Target, carbon monoxide dehydrogenase from Pseudomonadota (possibly a single domain): MKFSGAFTVPAPREAVYDRLADADFFASCVDGVHDLTAVGDGRYTATLETRIAYIKFKFAVEVSFVEQVAPKRIVAKAEGTPIGVVGRLTSTAAATLTEAGDATAVTYEIDVALAGKLGSIGQPVLKAKAKEMEKSFVKNLGDKFSAGPAVSADPADSRSEAQA

Starting design, a 76-residue minibinder: MSLAERIEAAIREIEEFLASEEGRRALAKDDPAQGEDYREALRSLARKLKNPGPDADIIVEFAFSFLLPLRDRLRQ

This is the structural model for those sequences.
Amino acid sequence: MKFSGAFTVPAPREAVYDRLADADFFASCVDGVHDLTAVGDGRYTATLETRIAYIKFKFAVEVSFVEQVAPKRIVAKAEGTPIGVVGRLTSTAAATLTEAGDATAVTYEIDVALAGKLGSIGQPVLKAKAKEMEKSFVKNLGDKFSAGPAVSADPADSRSEAQA
Amino acid sequence: MSLAERIEAAIREIEEFLASEEGRRALAKDDPAQGEDYREALRSLARKLKNPGPDADIIVEFAFSFLLPLRDRLRQ
């Protein structure tokens, strides 16, 4: 099942790329991700706790960056195994970054598949959940760039820390 | 309650929710596009339950779990 979309980030393309390529930052934009651990060569493991149709699930997730062309393109693959039930979630996400003035236009394509007994819930249920996560990710990403101190100039450090 | 009884109850609950004015309002409350996705998901679950397979018990659980929060939004 495929999704695509676009959004604008109020930051320069290189800054946006660096953040999207940073696994800790990326994970911070995904609701319910914790225990992110680097396992080498652009690969990570994590735990995702999420709700599908308000039923709580916990997934063991492995993510790998499969293409990085700085500062304009990132492709990642994810595999999730639900804990305590038979199933498998797989995803490929591709993002392309272009300059839009002093901001960055991000266009993306996501391919998601759910297999096994959990996959019997069907494509429409999976689609509804995937769109919910996409909306939340875009909001979290935008909030972090709008609220971040990434563009603040350092105040002059001439301010005296005179010893008492 | 038997699985067959639960299947029939789930179908009835979905169809009544989708046909009701309260259900239509609940699905349209925040985002019309998302409401349409939820409507499609509920219709898909009902269709699967009308032709039940080996995973009908899981599908029944998803159907009721989908409906509960939507109904709670109406009570608020």

The target site combines a helical face, running from Lys117 to Lys135, with a strand-and-loop patch formed by Ile52, Ala53, Tyr54, Ile55 and Phe57. Binder helix 3 lies over target Pro124, Val125 and Ala128, a nonpolar stretch flanked by charged residues, while binder helix 4 reaches the patch.

All structures and outcomes here are computed predictions, untested by experiment. Each candidate is made from the incumbent, the best design so far, and its substitutions are carried forward only if it becomes the new incumbent.

## Candidate 1

With glutamine in place of binder Asp37 and leucine in place of Lys48, predicted binding is reduced. Asp37 forms salt bridges with target Lys127 and Lys131, while Lys48 grazes target Ser120, Ile121 and Gly122. Losing the charge pairing may matter, but the candidate has no reliable pose to inspect.

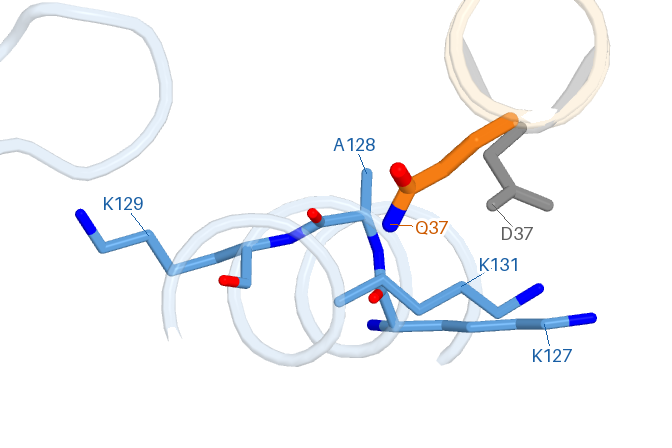
Glutamine (orange) in place of binder Asp37 (gray), overlaid on the incumbent's pose, with target Lys127, Ala128, Lys129 and Lys131 (blue). The close-ups each come from a single predicted structure, whose polar contacts are dashed; some don't hold up in repeat predictions, and the text doesn't count them.

## Candidate 2

Isoleucine in place of binder Leu45 and glutamate in place of Asp55 lower predicted affinity. Leu45 rests on target Val125, and Asp55 pairs with target Lys117. Both substitutions preserve chemical character, suggesting that shape or reach matters, although the new contacts cannot be placed.

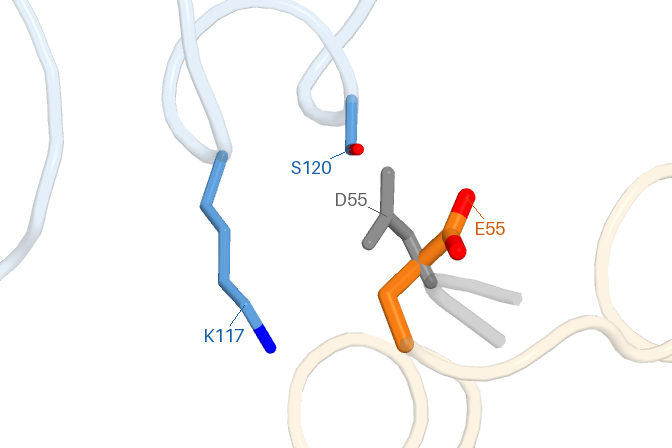
Glutamate in place of binder Asp55, with target Lys117 and Ser120.

## Candidate 3

Carrying arginine in place of Lys48 and tyrosine in place of Leu68, the binder is less likely to bind, by the model. Lys48 only skims the target and Leu68 makes no consistent contact. The new pose is uncertain, and the contacts leave the loss unexplained.

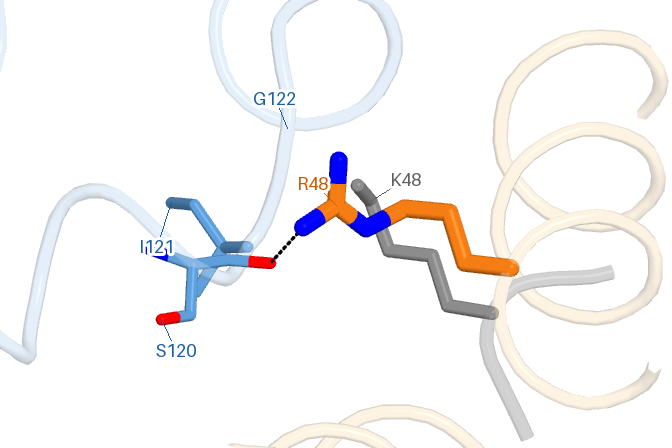
Arginine in place of binder Lys48, with target Ser120, Ile121 and Gly122.

## Candidate 4

With alanine in place of binder Ile58 and tyrosine in place of Phe66, predicted affinity falls. The original residues lie against target Lys117 and Val125, respectively. No dependable pose emerges, but alanine may give up useful packing, or the tyrosine hydroxyl may suit its nonpolar surroundings poorly.

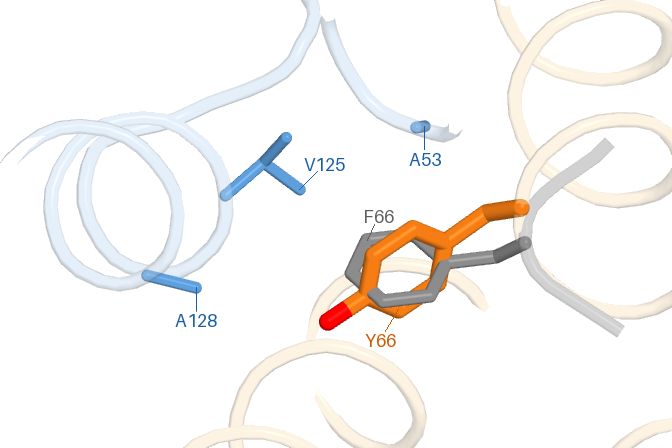
Tyrosine in place of binder Phe66, overlaid on the incumbent's pose, with target Ala53, Val125 and Ala128.

## Candidate 5

Phenylalanine in place of binder Leu45, on its own, reduces predicted binding. Leucine meets target Val125 near the middle of the helical face. The larger, rigid ring may crowd this spot, though the model cannot settle on a bound arrangement.

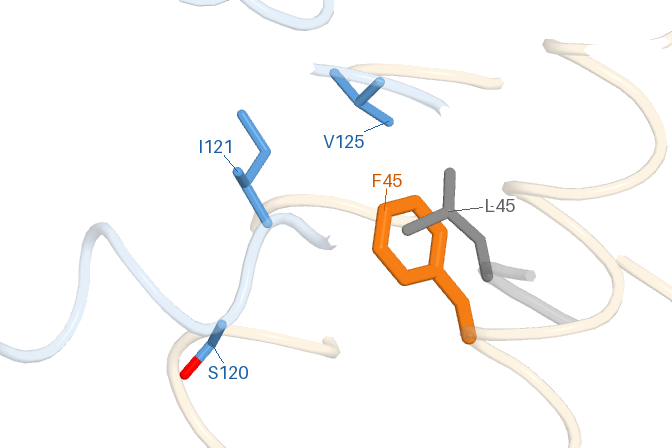
Phenylalanine in place of binder Leu45, with target Ser120, Ile121 and Val125.

## Candidate 6

With phenylalanine in place of both Ile58 and Pro69 of the binder, predicted affinity rises sharply, and this candidate becomes the incumbent. Position 58 extends its contact from target Lys117 to Phe57 and Ile121, and position 69 adds target Ala53 to Tyr54. Neighbouring contacts shift: binder Ile59 now meets target Ser120, while binder Asp55 loses its salt bridge. The rings plausibly bury more nonpolar surface, and removing proline may steady helix 4, but neither substitution can be credited separately.

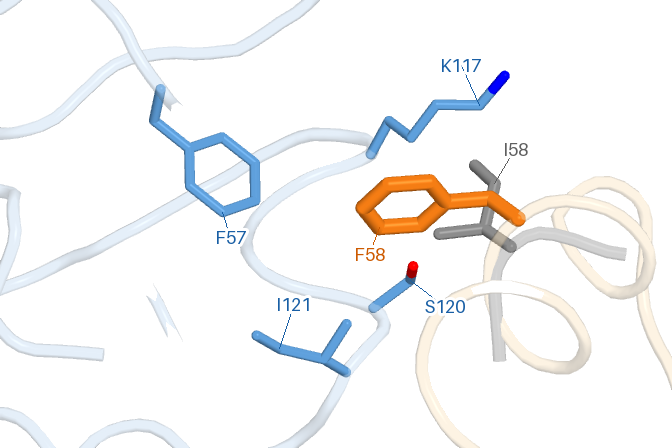
Phenylalanine in place of binder Ile58, with target Phe57, Lys117, Ser120 and Ile121.

## Candidate 7

Serine in place of binder Ile59 and asparagine in place of Phe69 greatly reduce predicted binding. Ile59 sits against target Ser120, and Phe69 covers target Ala53 and Tyr54. Smaller polar side chains probably forfeit this packing, although the resulting pose is too uncertain to show it.

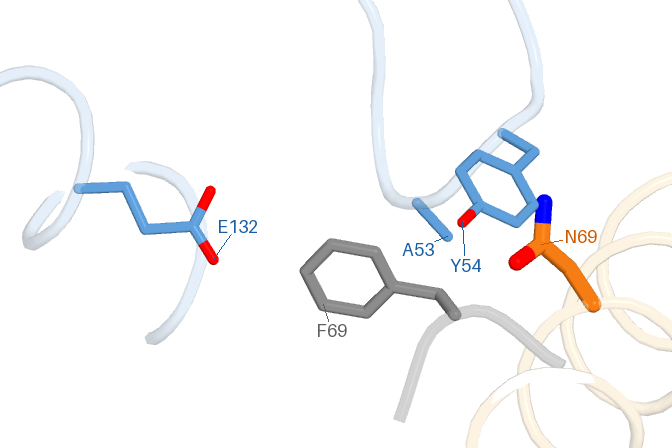
Asparagine in place of binder Phe69, overlaid on the incumbent's pose, with target Ala53, Tyr54 and Glu132.

## Candidate 8

With serine in place of binder Lys48, predicted binding is essentially unchanged, and the incumbent stays. Lysine leans on target Ser120 and Ile121, whereas serine makes no lasting contact, so that packing appears to contribute little.

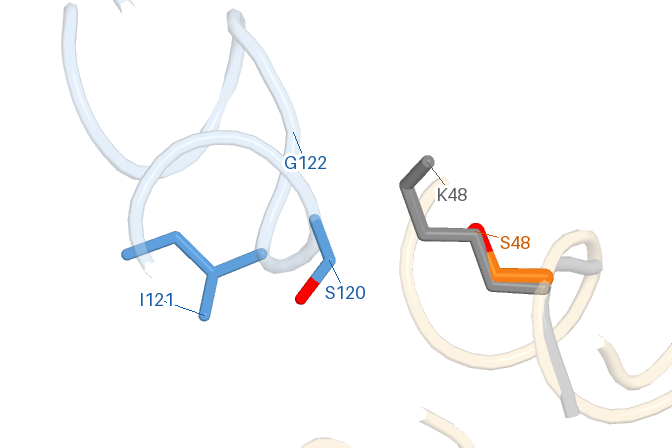
Serine in place of binder Lys48, with target Ser120, Ile121 and Gly122.

## Candidate 9

Serine in place of binder Asp37 and tyrosine in place of Phe69 greatly improve predicted binding, and both are carried forward. Asp37 by now touches only target Ala128, whereas serine also meets Lys131. Tyr69 keeps the ring against target Ala53 and Tyr54 and adds a hydrogen bond to target Glu132, whose backbone gains another from binder Gln34. The tyrosine may help by linking the two parts of the site, and the small serine by letting helix 3 settle, but their effects are not separated.

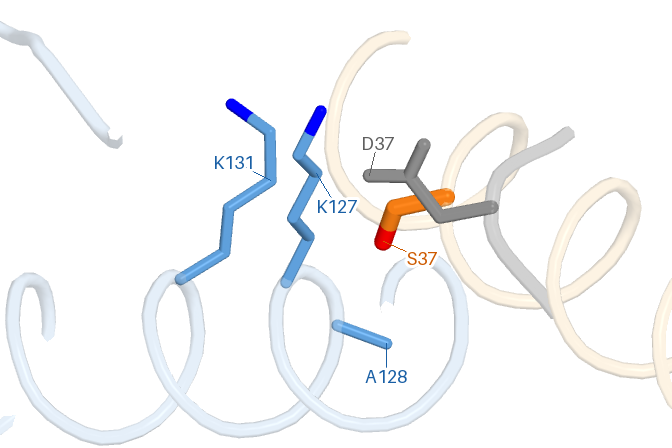
Serine in place of binder Asp37, with target Lys127, Ala128 and Lys131.

## Candidate 10

With tryptophan in place of binder Asp30 and glycine in place of Tyr69, predicted affinity decreases steeply. Asp30's salt bridge to target Lys135 and Tyr69's hydrogen bond to target Glu132 disappear, and both new residues merely brush target Tyr54. Binder Leu68 also loses its packing on that tyrosine, and binder Asp72 its hydrogen bond, suggesting that the surrounding cluster loosens.

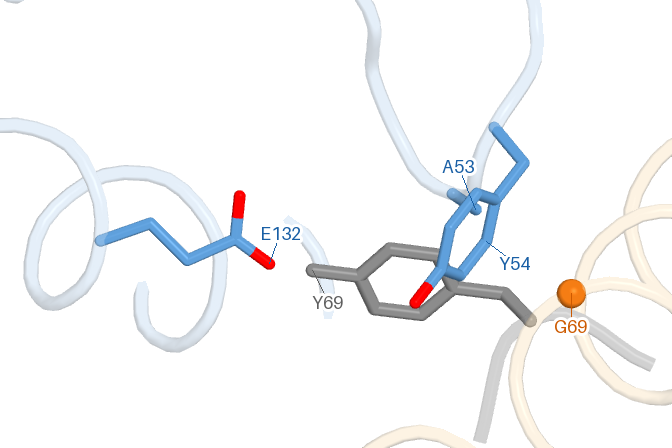
Glycine in place of binder Tyr69, with target Ala53, Tyr54 and Glu132.

## Candidate 11

Valine in place of Glu40 and tyrosine in place of Phe58 leave the binder less likely to bind, by the model. Valine makes fuller contact with target Pro124, but position 58 loses target Phe57, and binder Ser65 loses its hydrogen bond to the target Tyr54 backbone. The added hydroxyl may be awkward in this largely nonpolar spot, though valine could also be responsible.

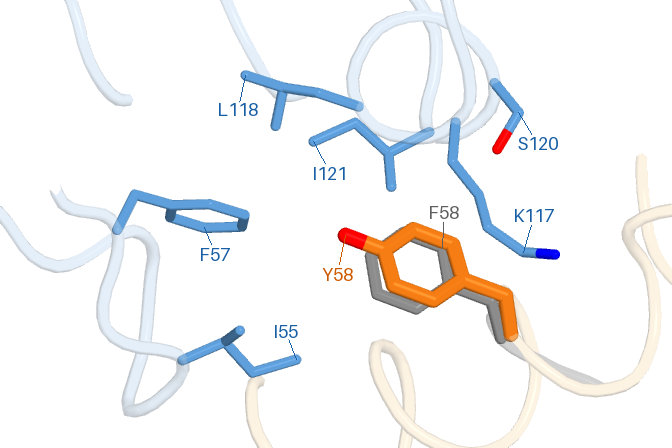
Tyrosine in place of binder Phe58, with target Ile55, Phe57, Lys117 and Ile121.

## Candidate 12

With tryptophan in place of binder Glu40 and phenylalanine in place of Glu61, predicted binding is much reduced. Tryptophan gains packing against target Pro124 and phenylalanine keeps the contact with target Ile55, yet binder Ser65 again loses its hydrogen bond. Removing two negative charges near a lysine-rich site may add to the cost.

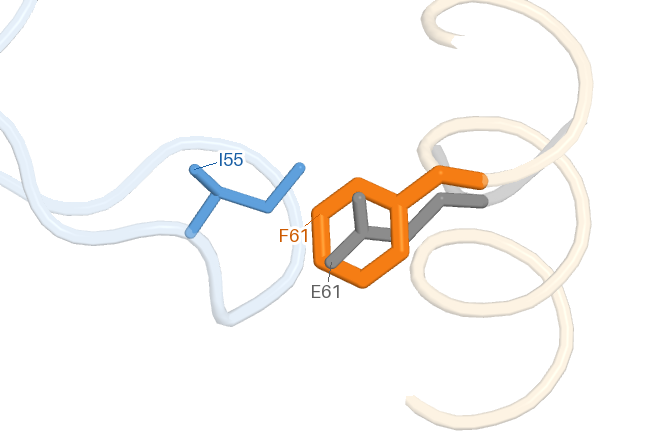
Phenylalanine in place of binder Glu61, with target Ile55.

## Candidate 13

Lysine in place of binder Ile59 and valine in place of Tyr69 bring a large fall in predicted affinity. The pose is unresolved. Valine cannot reproduce the ring's packing on target Tyr54 or the hydrogen bond to target Glu132, and a lysine beside target Ser120 may be repelled by target Lys117.

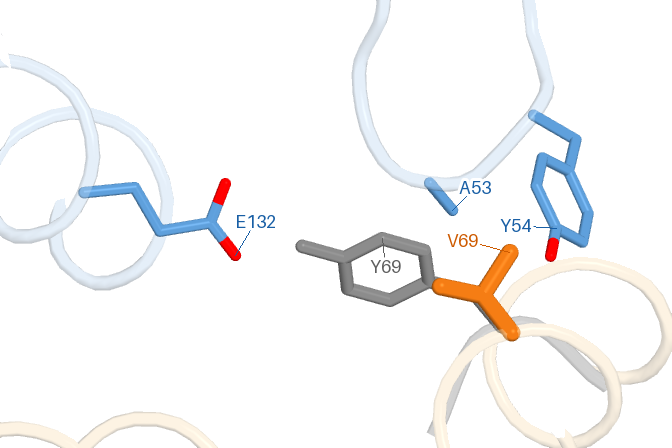
Valine in place of binder Tyr69, overlaid on the incumbent's pose, with target Ala53, Tyr54 and Glu132.

## Candidate 14

Glycine in place of binder Ala33 leaves predicted affinity about level and is not kept. Either residue makes only glancing contact with target Lys131, consistent with a peripheral position.

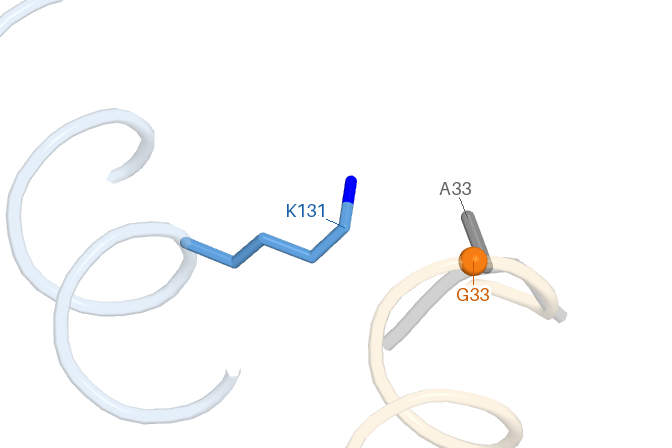
Glycine in place of binder Ala33, with target Lys131.

## Candidate 15

With tyrosine in place of Glu40 and asparagine in place of Asp72, the binder is far less likely to bind, by the model. Glu40 scarcely reaches target Pro124, while Asp72 hydrogen-bonds to target Tyr54. No trustworthy pose results, but a weaker bond from the neutral amide, or the lost negative charge, could contribute.

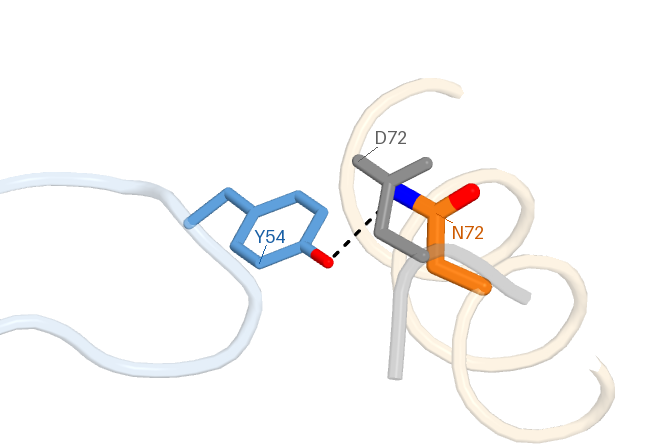
Asparagine in place of binder Asp72, with target Tyr54.

## Candidate 16

With isoleucine in place of binder Phe62, predicted affinity increases, giving a new incumbent. Phenylalanine touches target Ile52, Ala53, Ile55, Ile121 and Val125, of which isoleucine retains only Ile55. Binder Lys48 trades packing on target Ile121 for a hydrogen bond to the target Ser120 backbone. The contacts do not readily explain the gain, though the smaller residue may let the helices seat more comfortably.

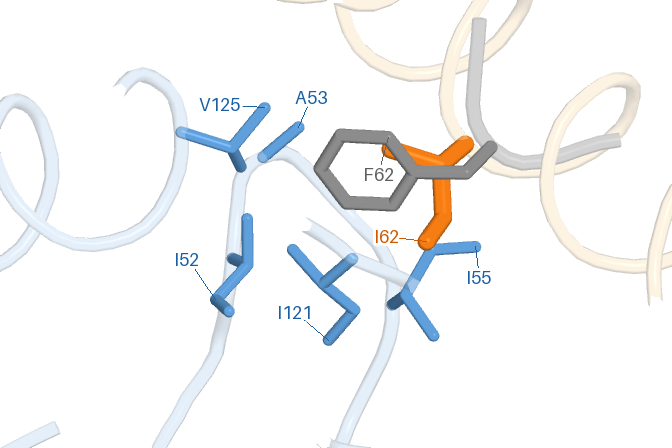
Isoleucine in place of binder Phe62, with target Ile52, Ala53, Ile55, Ile121 and Val125.

## Candidate 17

Phenylalanine in place of binder Gln34 sharply reduces predicted binding. Glutamine hydrogen-bonds to the backbone of target Ala128 and Glu132 and lies against Lys131, whereas the ring hardly reaches Glu132. Those bonds appear important, since extra packing by binder Phe66 on target Ile52 and Val125 does not compensate.

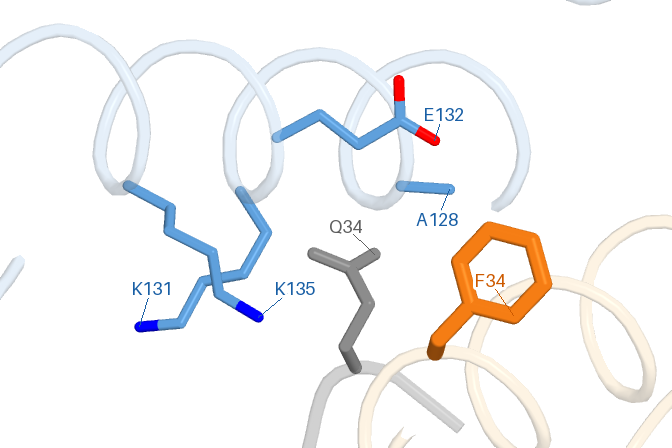
Phenylalanine in place of binder Gln34, with target Ala128, Lys131, Glu132 and Lys135.

## Candidate 18

With histidine in place of binder Asp55 and tryptophan in place of Asp72, predicted affinity falls steeply. Histidine retains contact with target Lys117 and Ser120 but lacks the negative charge. Tryptophan gives up the hydrogen bond and most packing with target Tyr54. Binder Lys48 and Ser65 also lose their bonds to the target backbone, suggesting a wider disturbance.

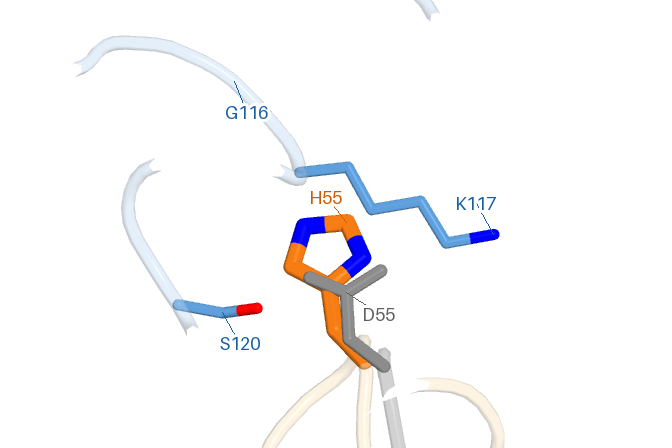
Histidine in place of binder Asp55, with target Gly116, Lys117 and Ser120.

## Candidate 19

Glutamate in place of binder Ser37 and alanine in place of Leu45 greatly decrease predicted affinity. Ser37 fits against target Ala128 and Lys131, where glutamate may be too long, and alanine may leave a gap where Leu45 meets target Val125. Without a credible pose, both explanations remain tentative.

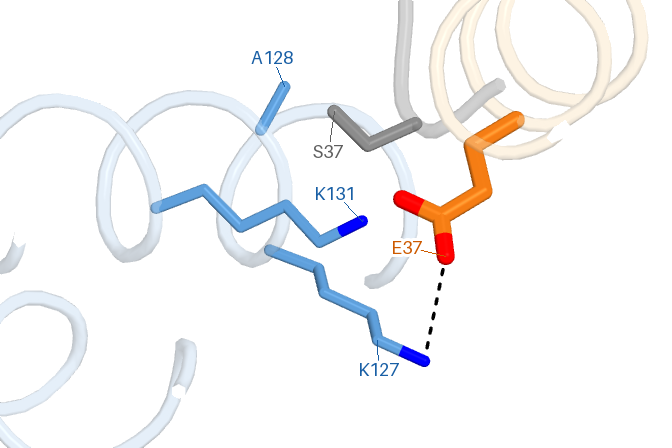
Glutamate in place of binder Ser37, with target Lys127, Ala128 and Lys131.

## The resulting design

The overall best is candidate 16: MSLAERIEAAIREIEEFLASEEGRRALAKDDPAQGESYREALRSLARKLKNPGPDADFIVEIAFSFLLYLRDRLRQ

It carries serine in place of Asp37, phenylalanine in place of Ile58, isoleucine in place of Phe62 and tyrosine in place of Pro69. Predicted binding is greatly improved over the start, and the interface is modelled with confidence.

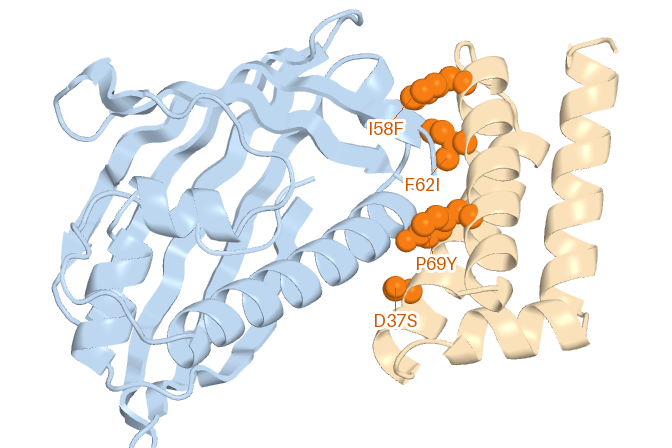
The final complex, with the target pale blue, the binder pale orange and side chains that differ from the start as orange spheres.

## What the predictions favor

On binder helix 4, the predictions favor phenylalanine at 58 against target Phe57, Lys117 and Ile121, and tyrosine at 69 linking target Tyr54 and Glu132, although both come from paired substitutions. At 62, isoleucine is preferred to phenylalanine despite touching less of the target. Binder Ser65, Leu68 and Asp72 complete the cluster around target Tyr54.

On binder helix 3, they favor glutamine at 34 for hydrogen bonds to the target backbone, leucine at 45 against target Val125 and, less certainly, serine at 37. Binder positions 33 and 48 tolerate glycine and serine, respectively.

They disfavor phenylalanine at binder 34 or 45. Paired substitutions also argue against losing the ring at 69 and against exchanging the binder's acidic residues at 30, 40, 55, 61 and 72 for aromatic ones.